Mutating a three-helix minibinder against a 4'-phosphopantetheinyl transferase domain

A lone histidine, set between two serines on a β-strand, is the most distinctive residue of this site, which also takes in neighbouring strands, a largely nonpolar stretch of helix and several loops. The target is a 4'-phosphopantetheinyl transferase N-terminal domain-containing protein from Pseudomonadota, and the binder is a 76-residue miniprotein. Every structure and every change in binding described here comes from a computational model, not from observation.

Target sequence: MQKKSSSSYHAEQVLATMLPSPPFYFEICDTPKDQRALHKSELSLITGASIKRQQDFCTGRFCAHQVLEKMGYKDIPLLADQYGAPLWPSGITGSISHSGGKAAAVAVQKKTFAH

Starting binder: SLLEVNIEIEAGSEEDKKKIKEKIRQNKKLLKKIPKEERLFVVASFVVRVQLPYGLSSRMPNKIKKDLIDFVDKLN

Backbone model:
Amino acid sequence: MQKKSSSSYHAEQVLATMLPSPPFYFEICDTPKDQRALHKSELSLITGASIKRQQDFCTGRFCAHQVLEKMGYKDIPLLADQYGAPLWPSGITGSISHSGGKAAAVAVQKKTFAH
Amino acid sequence: SLLEVNIEIEAGSEEDKKKIKEKIRQNKKLLKKIPKEERLFVVASFVVRVQLPYGLSSRMPNKIKKDLIDFVDKLN
């Protein structure tokens, strides 16, 4: 199945009208994932969570890893702070959303200052 | 996971937050056209879009995120 571009999404057309965005990378995952999608360093983040919450977390992280690979970050763990917010690599702003065994991730490269 | 989408750090001004809410209010009709199956993309993309231009944290308050999800759900 061919991967869709962001321009084919009705939501992107609406959001671009409302809020500006620099070029972004995204991934949408509609197939539930399990811990095989996680970096080994991420496994502790789901310790003790219900099977349903582990599935949502794994699906979200799968999407995020796909986005990071598109940005040139291969095999990079995406850890979390004490409140569960993803700790993106320096210079990246991103977001993960998930529900019902599906997920989406979006990220952008922050612009670097010229001195 | 109970750890993925939590909003802790407030960044940006209250005025910027009001501007974001006003933009959502002004565009309700367009937002109603968003298919329900695109809801997760809307939430993720919206969070990134508000962080960059307004200097907000990479975290968004749970209430705002829930309000956005609820709003999108009611569009379709």

The model cannot place the starting binder on the target with confidence. Each variant is made from the parent, meaning the best design so far, and is compared with it. Mutations are always in the binder.

1. A44R, in helix 2, is predicted to be damaging. It replaces a methyl group with a long, charged side chain, but neither version of the binder docks convincingly, so there are no contacts to explain the result. The starting design remains the parent.

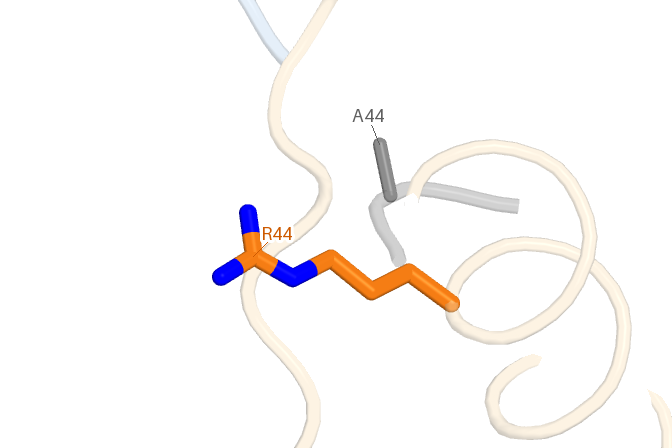
A44R, with the old binder laid onto the new pose and no target residue near enough to draw; in the close-ups the old side chain is gray, the new one orange and target residues blue. Here and below, any dashes link polar atoms that lie close in one sampled model; a bond that most other predictions lack is treated as absent in the text.

2. P53K, further along helix 2, is predicted to be highly advantageous. The binder now has a credible pose, in which K53 lies against the target's L19, presumably through the aliphatic part of its side chain. Proline has no amide hydrogen to donate and restricts the backbone, so relieving the helix of it may matter as much as adding the lysine. This variant becomes the parent.

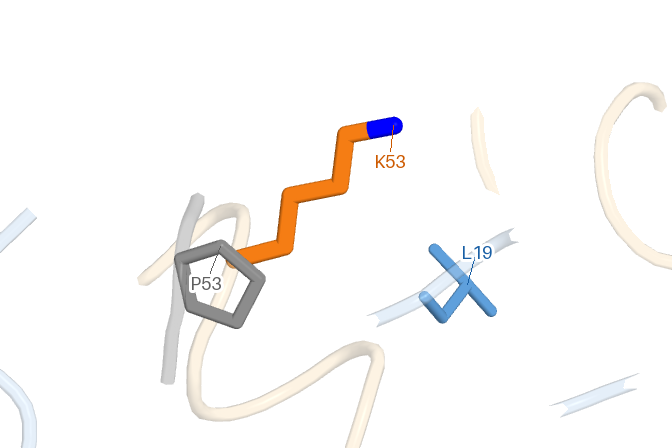
P53K, shown with the target's L19.

3. For V42I, also in helix 2, the prediction is a damaging effect. The valine packs against the target's A11 and E12, whereas the isoleucine meets S8 and A11. The binder's I34, K36 and E37 find new contacts, but its E38 and F41 leave the target's Y9, and its K53 leaves L19. One extra carbon seems enough to disturb how the helix sits, and the valine stays.

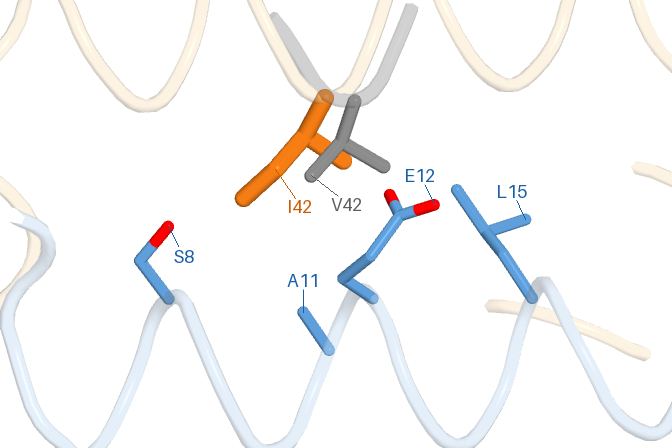
V42I beside target residues S8, A11, E12 and L15.

4. F41H, one residue earlier, is predicted to be damaging. The phenyl ring reaches across the target's F24, F26, I28 and V106, as well as S6, Y9 and E12. Histidine keeps only E12, F26 and I28, and the binder's K74 and L75 also come away from the target's M18 and V14. A smaller, more polar ring is probably a poor match for this aromatic and aliphatic patch, so F41 is retained.

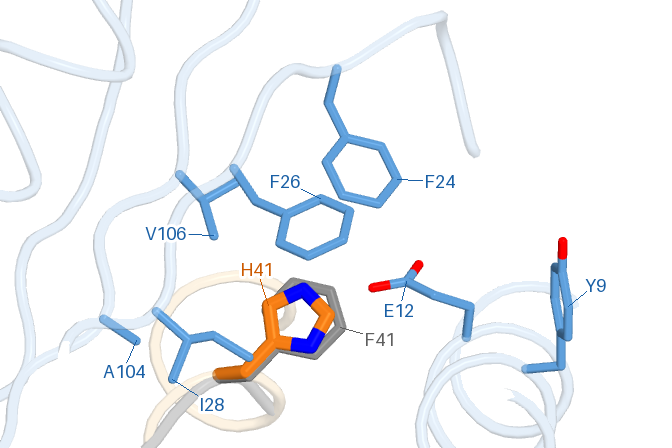
F41H among target residues Y9, E12, F24, F26, I28, A104 and V106.

5. The model predicts that L52Y, in helix 2, is tolerated, with essentially no change in binding. Both side chains touch the target's S21 and V108; tyrosine trades T93 for P22, while the binder's R49 loses touch with S21. There appears to be room for a ring where the strands meet this loop, but no net reward for it. The parent keeps its leucine.

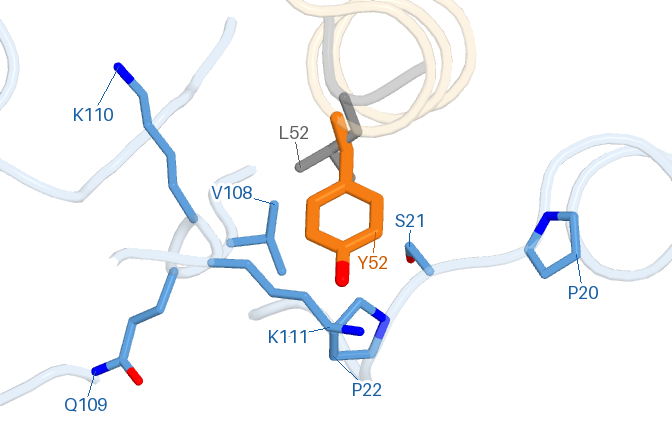
L52Y with the target's P20, S21, P22, V108, Q109, K110 and K111.

6. Next door, Q51I is predicted to be severely damaging. The glutamine donates or accepts a hydrogen bond with the target's T93, which an isoleucine side chain cannot do, and the variant has no reliable pose at all. The lost bond may contribute, as may putting a β-branched, nonpolar residue in a helical position that faces a hydroxyl group. Q51 stays.

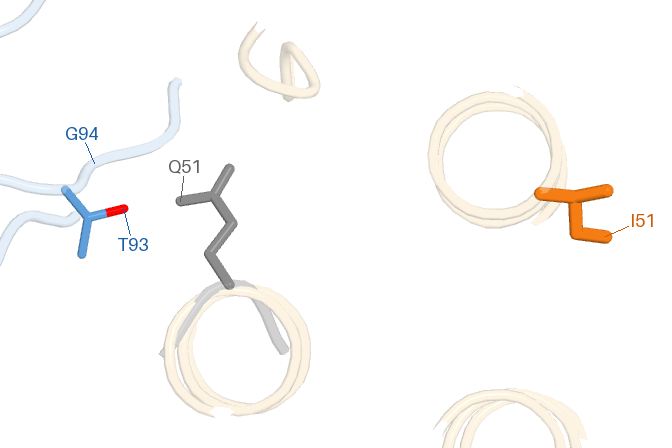
Q51I, with the variant laid onto the earlier design's pose, near the target's T93 and G94.

7. N27A, in helix 1, is predicted to be strongly advantageous. The asparagine has no consistent partner on the target, and the alanine only grazes M18, but the pose shifts. The binder's K23 now hydrogen-bonds to the backbone of the target's M18 and packs against L19, and the binder's Q26 also rests on M18. In exchange, the binder's F41, V42 and L52 give up the target's Y9, A11 and S21, respectively. Alanine is smaller and a better helix former than asparagine, so it plausibly steadies helix 1 or lets it approach the target's helix. The parent is now P53K/N27A.

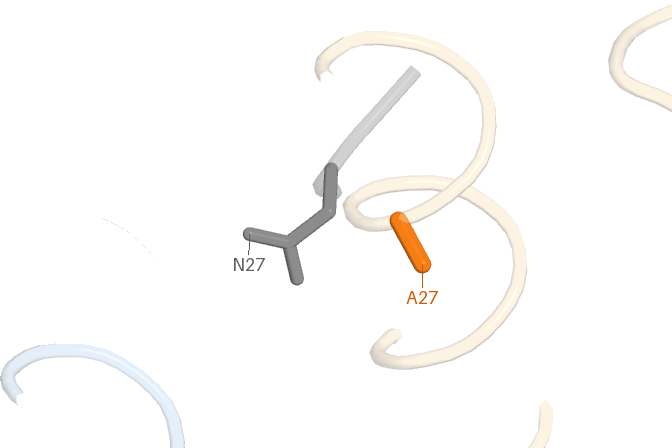
N27A, with the old binder laid onto the new pose and no target residue within drawing distance.

8. A heavily damaging effect is predicted for K33E, also in helix 1. The lysine makes no lasting contact with the target, yet the glutamate variant can no longer be docked with confidence. The contacts do not explain this, although reversing a charge could alter the binder's own stability or its longer-range electrostatics. The lysine is kept.

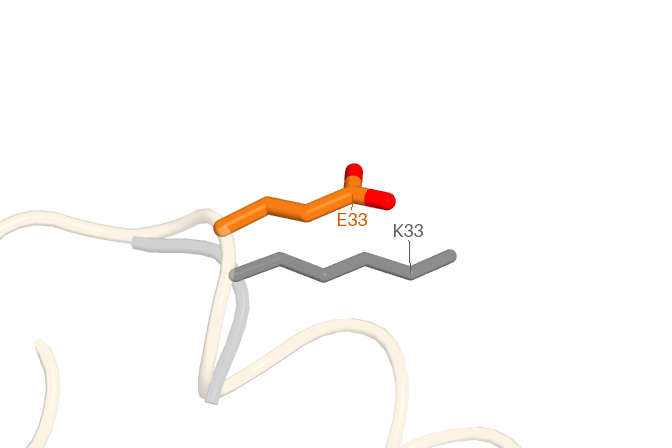
K33E, with the variant laid onto the earlier design's pose and no target residue close enough to show.

9. D73E, in helix 3, is predicted to be tolerated, leaving binding about where it was. Either carboxylate hydrogen-bonds to the target's S99, and the longer glutamate also packs against it. The serine evidently can be reached from both lengths of side chain. With nothing gained, the parent is unchanged.

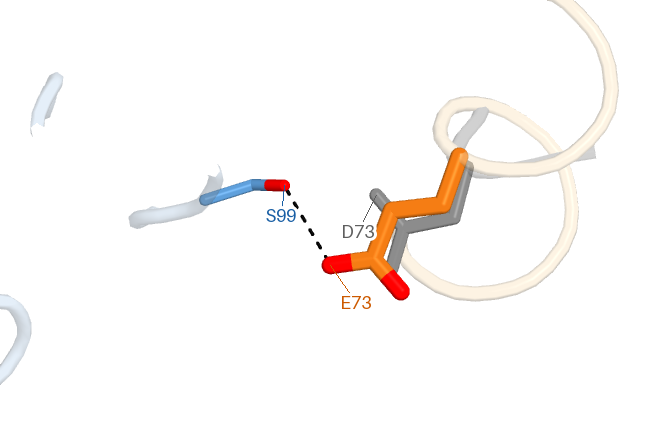
D73E and the target's S99.

10. L40F, in helix 2, comes out as very damaging in the prediction. The leucine nestles among the target's S97, H98, K102 and A103, where two strands lie side by side. Phenylalanine contacts S97 and S99 instead and makes a backbone hydrogen bond to S97, but it loses H98, K102 and A103, and the binder's V42 parts from the target's L15. The rigid ring probably cannot enter the niche that leucine fills, so L40 stays.

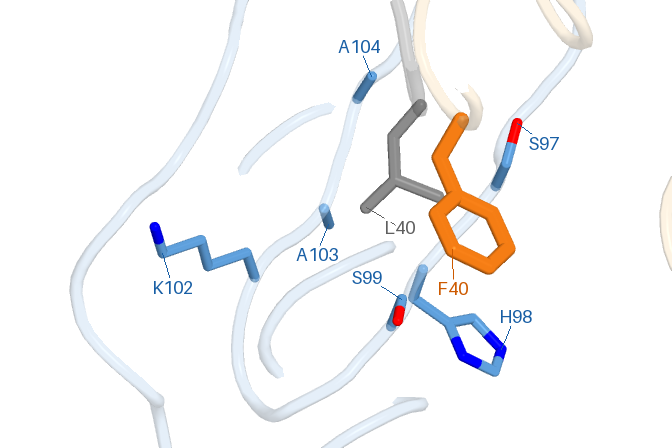
L40F against target residues S97, H98, S99, K102, A103 and A104.

11. K65T, in helix 3, is predicted to be tolerated, with no real gain or loss. The lysine hydrogen-bonds to the backbone of the target's I96, while the short threonine only brushes S95, I96 and S97. The binder's Q51 picks up a hydrogen bond to the target's G94 backbone, and its F46 and V50 lose M18 and L19, respectively. The lysine's bond thus looks dispensable, or at least replaceable, but the mutation is not carried forward.

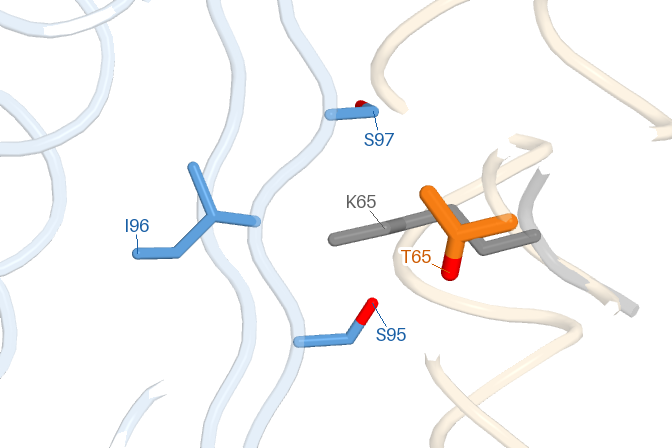
K65T alongside the target's S95, I96 and S97.

12. A44L is predicted to be severely damaging. In the parent, this helix 2 alanine packs against the target's S95 and V106, and its backbone hydrogen-bonds to S97. Leucine spreads onto the target's A104 and A105, but that hydrogen bond goes. Although the binder's L40, S45 and V48 gain contacts, its F41 loses the target's F24 and I28, and its V43 loses S97. The likely reading is that the larger side chain props the helix away from its close fit on the sheet. The alanine is retained.

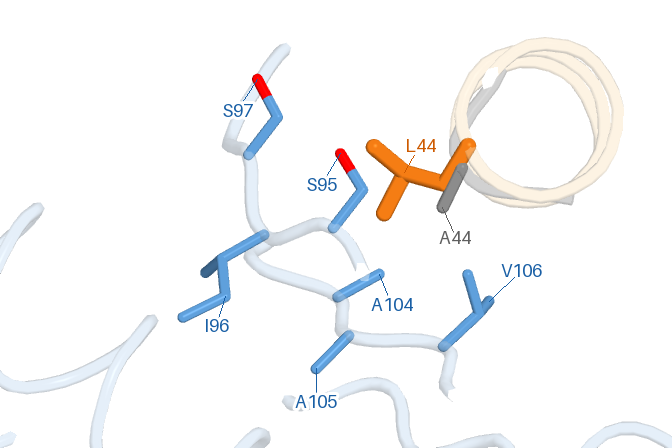
A44L over target residues S95, I96, S97, A104, A105 and V106.

13. A44N is predicted to be damaging, though less so than the leucine. The asparagine hydrogen-bonds to the target's S95 and S97 and to the backbone of S97 and A104, and it packs against S95, I96 and V106. Even so, the binder's F41 again loses the target's I28, and its V43 loses S97. Arginine, leucine and asparagine differ widely in chemistry, yet all fare worse than alanine, which suggests that size is the constraint. The parent stands.

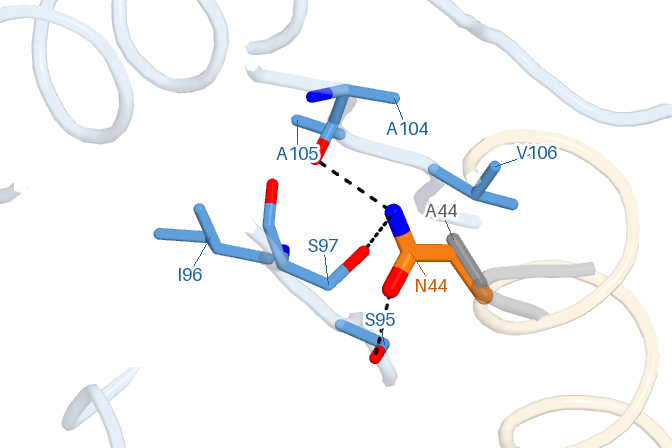
A44N over target residues S95, I96, S97, A104, A105 and V106.

14. In helix 1, L30M is predicted to be tolerated and effectively neutral. Both side chains lie on the target's V14 and L15, and methionine extends to A11. Meanwhile the binder's K23 loses its hydrogen bond to the target's M18, and its V42 loses L15. This nonpolar helix face seems to accept either shape, and the leucine remains.

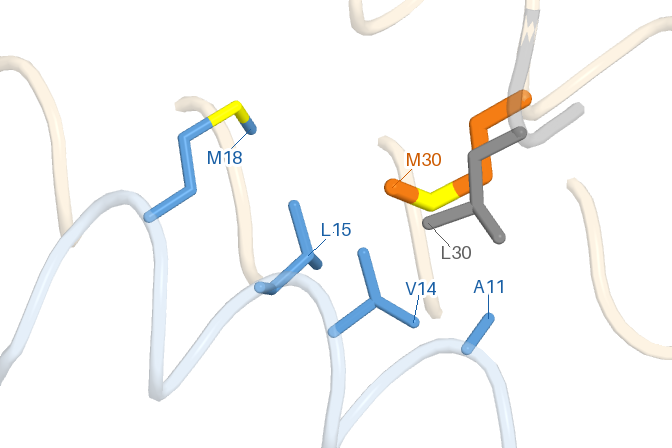
L30M facing the target's A11, V14, L15 and M18.

15. The prediction for S45Q, in helix 2, is that it is tolerated, with little change either way. Serine only skims the target's E12, L15, F24 and V106, whereas glutamine packs against L15 and F24. The binder's F41 gains the target's A104, and its A44 loses S95. Unlike its neighbour at 44, this position appears to have space to spare, but filling it brings no advantage and S45 stays.

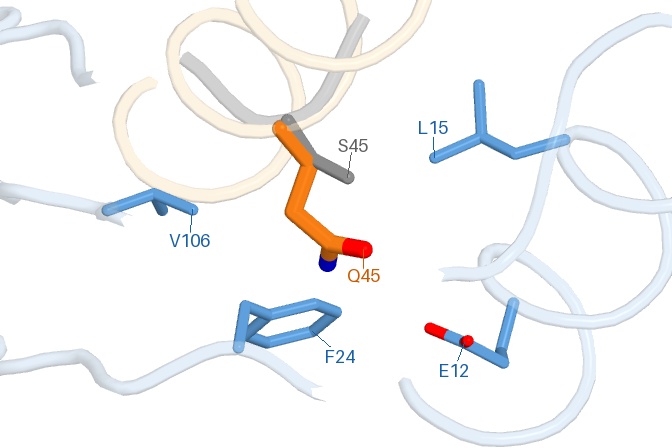
S45Q with target residues E12, L15, F24 and V106.

16. V50F, in helix 2, is predicted to be highly damaging. The valine rests on the target's L19, but the phenylalanine finds no stable contact and the pose moves. The binder's K23, F41 and V42 lose the target's L19, V106 and L15, respectively. A ring is probably too bulky for the packing around L19, and the valine is kept.

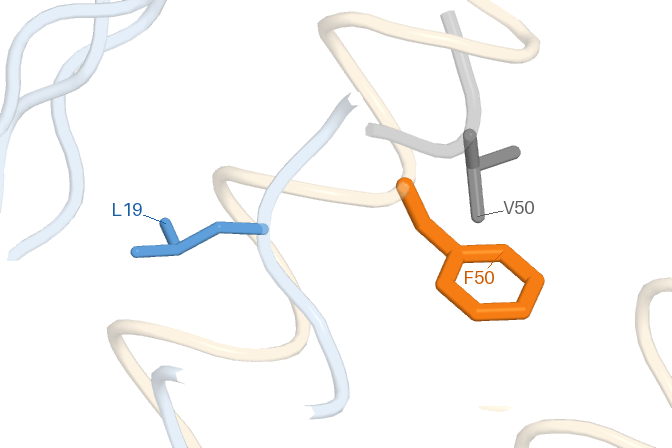
V50F next to the target's L19.

17. R59I, in helix 3, is predicted to be strongly damaging. The arginine lies against Y83 in a target loop, the sort of pairing in which a long cationic side chain can stack on an aromatic ring. Isoleucine makes no persistent contact, the pose shifts, and the binder's F46 and V50 lose the target's L15 and L19. The tyrosine contact may therefore help to orient the whole binder. R59 is retained.

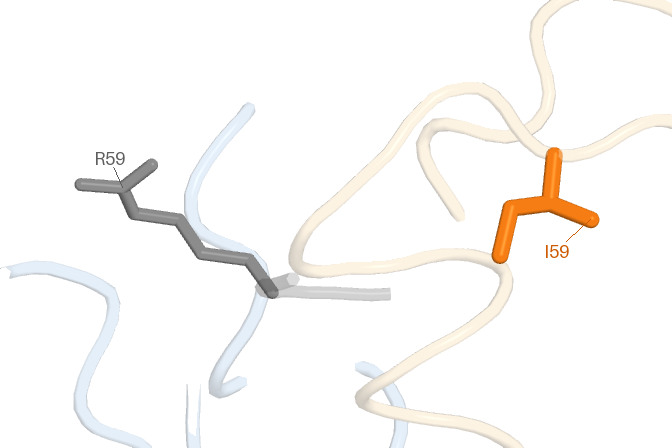
R59I, with the old binder laid onto the new pose and no target residue near enough to draw.

The best design overall is P53K/N27A, which has a confidently modelled interface and is predicted to bind far better than the starting binder.

Final binder: SLLEVNIEIEAGSEEDKKKIKEKIRQAKKLLKKIPKEERLFVVASFVVRVQLKYGLSSRMPNKIKKDLIDFVDKLN

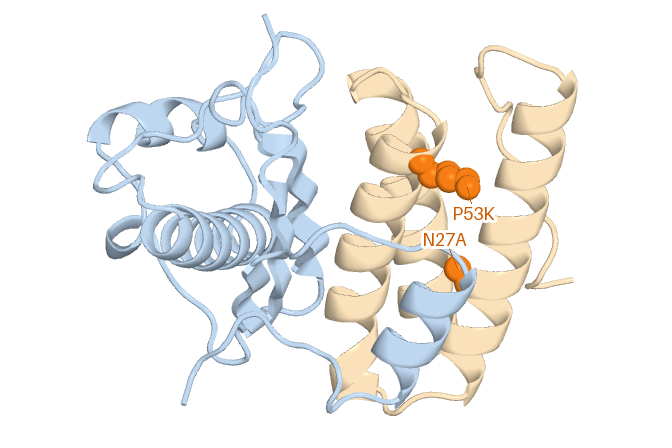
The whole final complex, with the target pale blue, the binder pale orange and the side chains that differ from the start, A27 and K53, as orange spheres.

For this target, the predictions favor a binder whose helix 2 lies closely between the target's helix and its sheet. Against the sheet they favor leucine at binder position 40, beside the target's H98, phenylalanine at 41 on the patch formed by F24, F26, I28 and V106, and a side chain as small as alanine at 44. The binder's V48 and L52 continue the packing toward the target's V108, and its polar Q51 sits by T93. The target's L15, M18 and L19 are covered by the binder's L30, V42, F46 and V50, with help from K23, Q26 and K53. The binder's R49 adds a salt bridge to the target's E12, though neither it nor F46 is tested by mutation.

On the flanks, the model favors a long, basic side chain at binder position 59 for the target's Y83, and accepts either acid at 73 for S99. It prefers alanine to asparagine at 27 and lysine to proline at 53, possibly for the sake of the helices, while positions 30, 45, 52 and 65 have some latitude. The changes it disfavors are extra bulk at 40, 42, 44 or 50, a polar ring at 41, isoleucine at 51 or 59, and charge reversal at 33. Added contacts are not in themselves a predicted improvement, particularly when they unseat the packing around them.